The target is the Co-chaperone DjlA N-terminal domain-containing protein from unclassified Candidatus Arthromitus.

Target sequence: MFLSLFTDRERDLFYTLSLHLIESDGIITGEEKTMLEGFKLESGRKLERIHGTPNEIISELSLSSDKIKNCILLELIYVALSDNNYTENERSIISKVVSEFDICDSKFREIFDWVTNLKGMYSKILELVNVR

Starting minibinder sequence: MRISKDVRSRLKDLAIDLLEMVLGIDEDDAEEMLKDFSQEEKVALIWAVARYAAANSDDKDLVREVYSRFSDLVRDVFADEDDDDD

Modelled complex:
Amino acid sequence: MFLSLFTDRERDLFYTLSLHLIESDGIITGEEKTMLEGFKLESGRKLERIHGTPNEIISELSLSSDKIKNCILLELIYVALSDNNYTENERSIISKVVSEFDICDSKFREIFDWVTNLKGMYSKILELVNVR
Amino acid sequence: MRISKDVRSRLKDLAIDLLEMVLGIDEDDAEEMLKDFSQEEKVALIWAVARYAAANSDDKDLVREVYSRFSDLVRDVFADEDDDDD
């Protein structure tokens, strides 16, 4: 959603964290593939996997502006909730991001609620197309 | 979300355009659908229609145009808000 606001480096780092979230449960779903394709379309170029641990990638992203860090967290929560299976491994990664980005609990709840509304809107589009 | 009058108008126009381009909903029906949407709901709708196009359209030029217009909107909505009256 917000990748047009990121630098090319931020996009590749975010893409790499997204892959870590998706791969934490093994099987990549069709919804996750569509989401990754959307990231490539928003970026207007190929996204590259960056070498490094999740912690190293999170630490580099923590240097971005507060606005960009909030957008990154929103995108990562969206990735984690994409298959309706918010696993303990995904929660662990998100918790590290929240801690390293120094994002307070009230802001985290605000972002999480926004992601829930975003998923609700996509479901409404599917209903619109499939009913009648 | 706090946005300028110009950006609010562009949100509405883009939402109508995408509903027509991707879903085939005519302008009058799209406008009626959107009349009670908040600006946040319009952003969410535009994103959802863009994602639907990526998943379901065989027309690659259409999908590219939808995402280009979506990306332009996101930059305008979340750019520096010095444009707002405050």

All structures and binding effects here are computed estimates that await experimental confirmation.

Round 1. If the starting binder, our first reference, acquires V74S, which way does binding move?

Prediction: Probably nowhere, so the reference stays. In binder helix 4, V74 rests against target F2 and L5. Serine instead touches target M1 and hydrogen-bonds to its backbone, while binder W47 picks up target F2, L74 and E75. These gains may offset the lost nonpolar contacts.

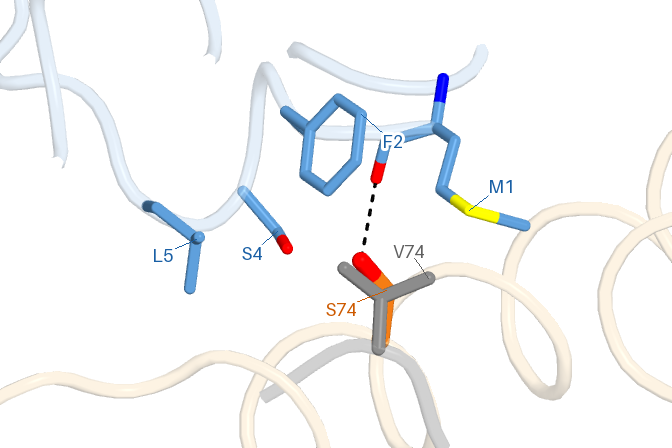
V74S beside target M1, F2 and L5, with the old side chain gray, the new one orange and target residues blue. These views use one predicted model apiece and draw its polar contacts as dashes; some don't hold up in repeat predictions, and the text doesn't count them.

Round 2. Should A48K+F78L be considered a downgrade from the reference?

Prediction: Yes, a severe one, with no reliable bound arrangement. In the reference, A48 of helix 3 sits against target Y122, and F78 of helix 4 covers target F2 and L5. Putting a charge into a largely nonpolar patch could be costly, as could losing the ring, but the pair cannot be separated.

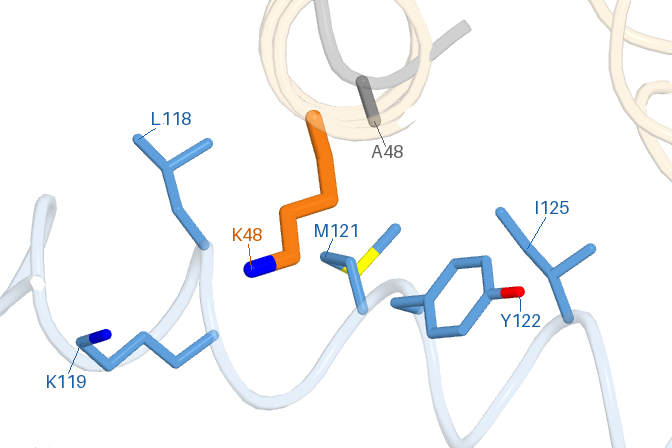
A48K with target L118, M121, Y122 and I125.

Round 3. What is the net effect of V49L+A54L on binding?

Prediction: A net gain, and this becomes the reference. Both positions lie in helix 3, where V49 only grazes target I125 and A54 scarcely reaches target L41. L49 now settles against I125, and L54 meets target T34, E37 and L41. The longer nonpolar side chains plausibly fill gaps at two separate sites.

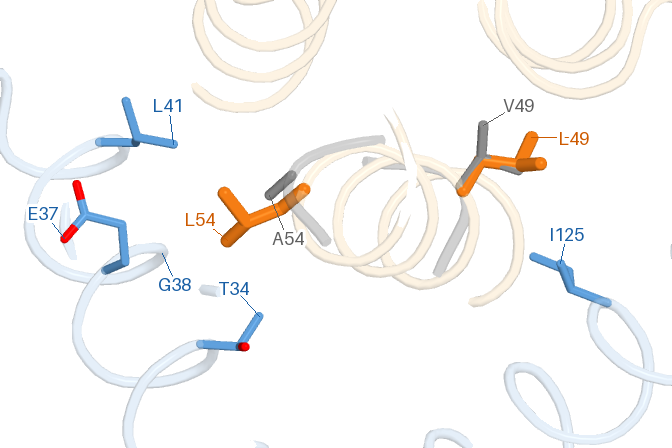
V49L+A54L with target T34, E37, L41 and I125.

Round 4. What does E40Q+Y52P do to the interaction?

Prediction: It loosens it, and the pair is dropped. In helix 3, E40 only brushes target W114, whereas Y52 lies across target I125, L126 and V129. Neither replacement keeps a lasting contact, and nearby binder L45, A48 and R51 each lose one. Proline is the likelier culprit, since it removes a broad ring and tends to distort helices.

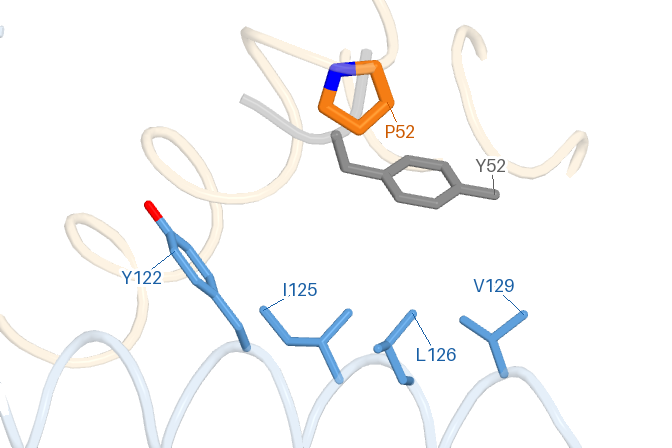
Y52P with target I125, L126 and V129.

Round 5. In which direction does L49W+R51M shift affinity?

Prediction: Sharply downward, and no convincing complex emerges. In the reference, L49 fits against target I125, while R51, also in helix 3, touches target T34 and Y122 and hydrogen-bonds to target Y78. Tryptophan may be too bulky, and methionine cannot donate that bond. Either or both could be responsible.

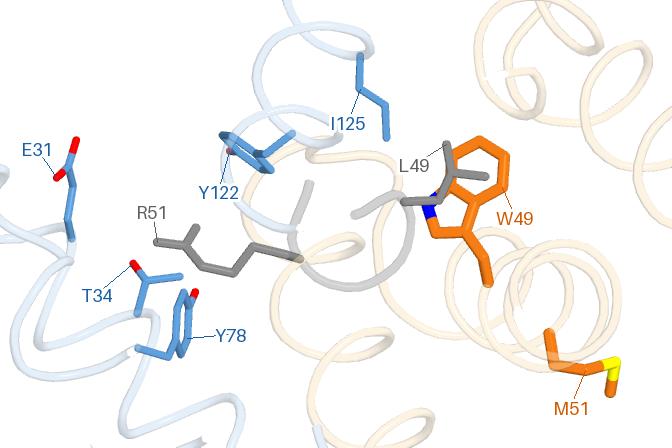
L49W+R51M laid onto the earlier design's pose, with target T34, Y78, Y122 and I125.

Round 6. Does Y67L favour or disfavour binding?

Prediction: It disfavours binding, so tyrosine stays. From helix 4, Y67 spans target G38, L41 and E42. Leucine keeps L41 and finds target M1 but gives up the other two, and binder L54 slips off target E37 and L41. A flat ring probably suits the shallow surface left by the target's glycine better than a short, branched chain.

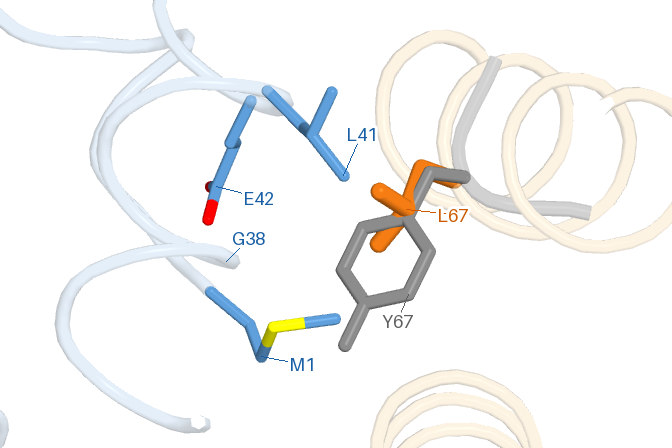
Y67L with target M1, G38, L41 and E42.

Round 7. Suppose the reference acquires A48V+F78M: where does binding go?

Prediction: Downward, most likely, so neither swap is kept. A48 now touches target M121, Y122 and I125, and valine loses M121. M78 retains target L5 and the backbone hydrogen bond to target K67, but lets go of target F2. Valine's branching close to the backbone may fit poorly, or the missing ring may matter more.

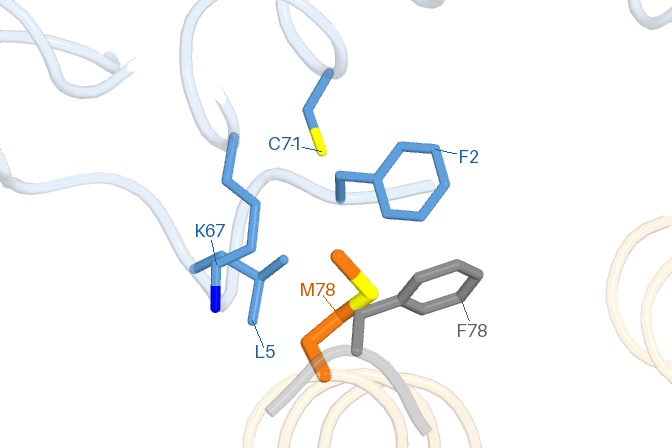
F78M with target F2, L5 and K67.

Round 8. Would A48L+F70L count as a downgrade?

Prediction: No, essentially a lateral move, leaving the reference as it is. L48 keeps alanine's partners and adds target L118, while position 70 in helix 4 touches target M1 with either side chain. Binder F37 and L45 lose target M121, however, and L49 loses target I125. Position 48 can evidently hold a larger residue here, though contacts seem mostly to be redistributed.

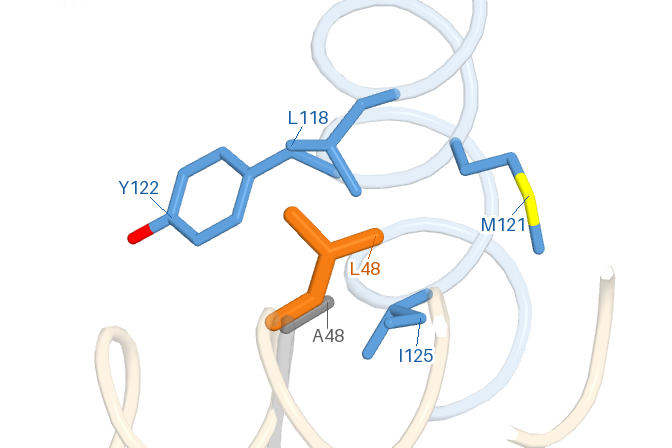
A48L with target L118, M121, Y122 and I125.

Round 9. What does binding gain or lose overall with Y52F?

Prediction: There is no net effect, and the reference keeps Y52. Phenylalanine covers the same target residues, I125, L126 and V129. This suggests that the ring does the work on this nonpolar patch and the hydroxyl is dispensable.

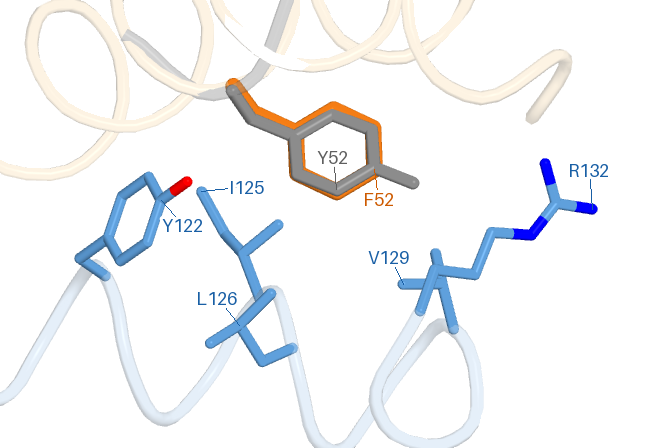
Y52F with target I125, L126 and V129.

Round 10. How does Y67H+F78Y affect the interaction?

Prediction: It loosens it, and both swaps are discarded. Like leucine before it, H67 touches target M1 and L41 but misses G38 and E42. Y78 keeps target L5 and still touches K67, but loses F2 and the backbone hydrogen bond. Simply being aromatic appears insufficient at one or both positions.

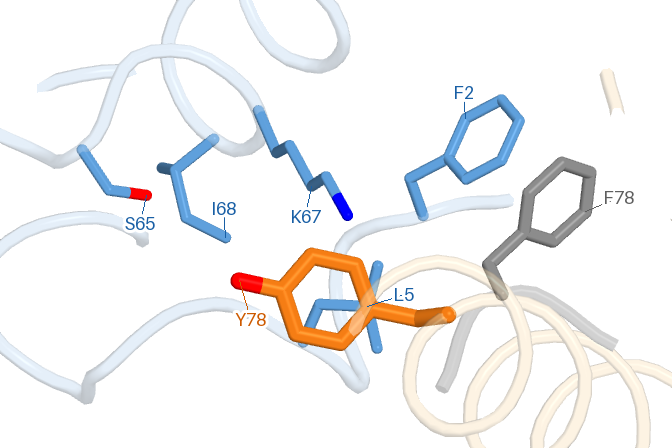
F78Y with target F2, L5 and K67.

Round 11. Which way does L54S shift affinity?

Prediction: Affinity likely drops, so leucine remains. L54 presses against target T34, E37 and L41, which serine only skims. This lone swap supports a real contribution from L54, probably by covering L41 and the carbon-rich parts of its polar neighbours.

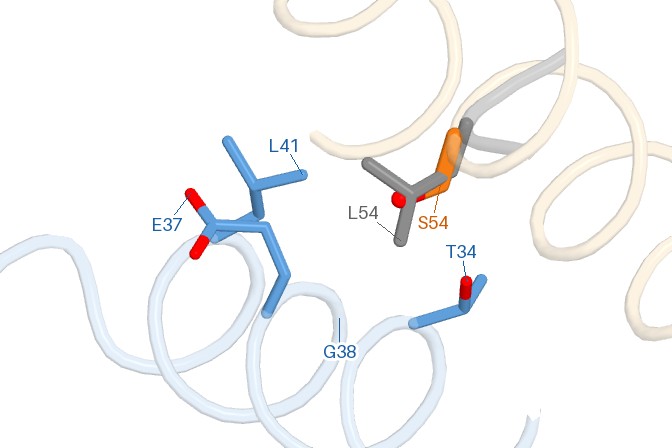
L54S with target T34, E37 and L41.

Round 12. Does W47Y+N56Y help or hinder binding?

Prediction: It favours binding and gives a new reference. In helix 3, W47 touches target M1, Y78 and L118, and the smaller tyrosine keeps the first two. N56 hardly reaches target Y122, whereas Y56 rests on target L126. Binder A44 also gains target L118. Closer seating or the added ring could explain the gain, and neither swap is tested alone.

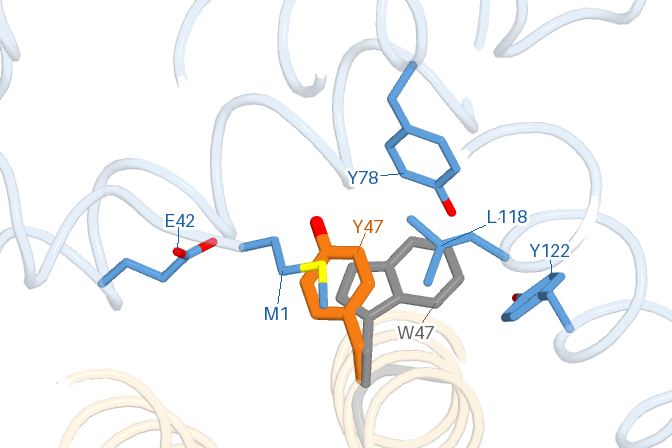
W47Y with target M1, Y78 and L118.

Round 13. If the reference takes on R51A, how does binding respond?

Prediction: It most likely moves downward, so arginine is retained. Alanine still touches target Y122 but cannot hydrogen-bond to target Y78, and binder R75 loses target L5. Arginine's long chain and polar tip seem to matter, consistent with the result for the pair containing R51M.

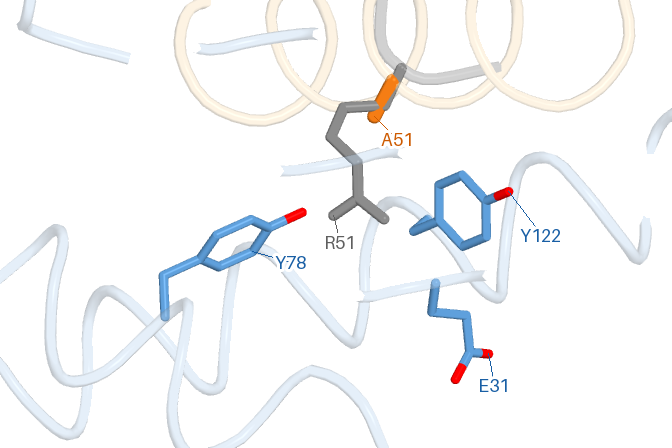
R51A with target Y78 and Y122.

Round 14. Is Y52N+R75Q a step down from the reference?

Prediction: Yes, a large one, with no dependable placement on the target. The reference sets Y52 on target I125, L126 and V129, and R75 of helix 4 against target S4 and L5. Small, polar asparagine seems a poor cover for that nonpolar patch, although R75Q may share the blame.

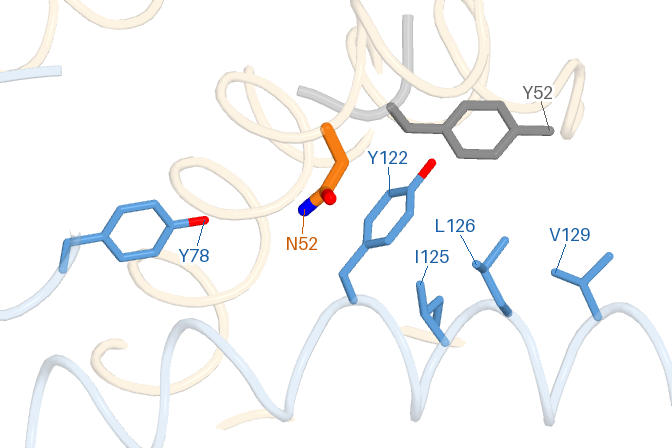
Y52N with target I125, L126 and V129.

Round 15. On balance, what does A44L do to binding?

Prediction: It brings a net gain and becomes the reference. In helix 3, A44 touches target L118 and M121, and leucine extends this to target W114 and N117. Two hydrogen bonds also appear, from binder E40 to target W114 and from binder Y47 to the backbone of target M1. Leucine probably fills spare room and helps seat the helix.

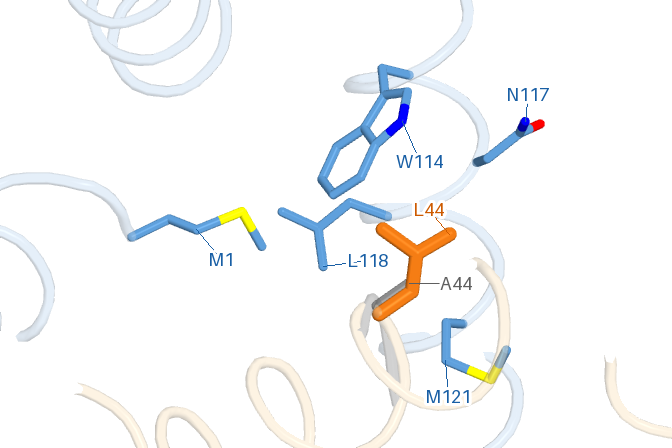
A44L with target W114, N117, L118 and M121.

Round 16. What happens to the interaction with R10K+A55K?

Prediction: Nothing notable, so the reference stands. Position 10 in helix 1 makes no sustained target contact either way. In helix 3, A55 lightly brushes target T34 and Y122, whereas K55 forms a salt bridge with target E31. The cost of stripping water from both charges may cancel that benefit.

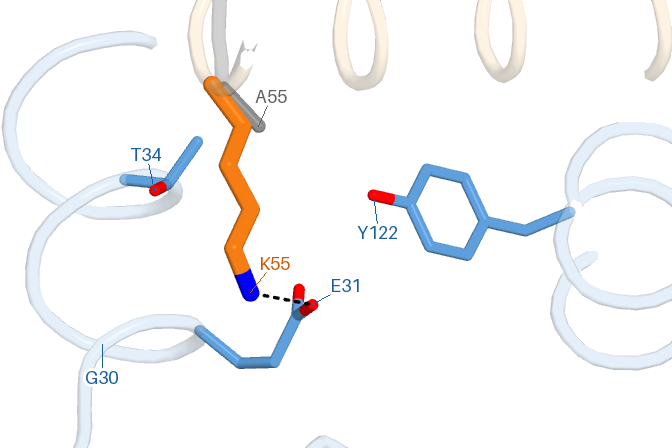
A55K with target E31, T34 and Y122.

The best design overall comes from round 15 and carries A44L+W47Y+V49L+A54L+N56Y. It is predicted to bind far better than the start, with a confidently modelled interface, although Y56 no longer shows a clear target contact.

Final sequence: MRISKDVRSRLKDLAIDLLEMVLGIDEDDAEEMLKDFSQEEKVLLIYALARYALAYSDDKDLVREVYSRFSDLVRDVFADEDDDDD

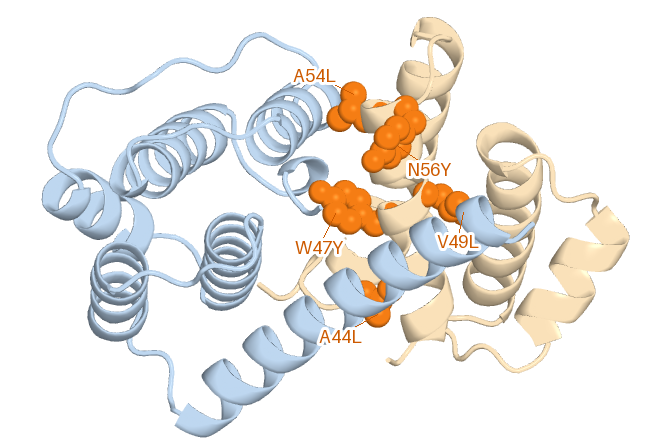
The final complex, with the target pale blue, the binder pale orange and side chains that differ from the start as orange spheres.

For this target, the predictions favour nonpolar coverage from binder helix 3. Leucine suits position 44, against target W114, L118 and M121, and position 54, against target T34, E37 and L41. Binder L45 and L49 meet target I125, and position 52 takes tyrosine or phenylalanine over target I125, L126 and V129. Alanine suffices at 48. Arginine at 51 supplies a hydrogen bond to target Y78, while tyrosine at 47, favoured as part of a pair, reaches target M1.

In helix 4, the predictions favour keeping Y67 over target G38, L41 and E42, and F78 over target F2 and L5, though F78 is only ever changed alongside another residue. Positions 70 and 74 appear more forgiving.

Avoid shrinking binder R51, L54 or Y67. On the weaker evidence of paired swaps, also avoid lysine or valine at 48, tryptophan at 49, and proline or asparagine at 52. An extra salt bridge to target E31 brings no predicted advantage.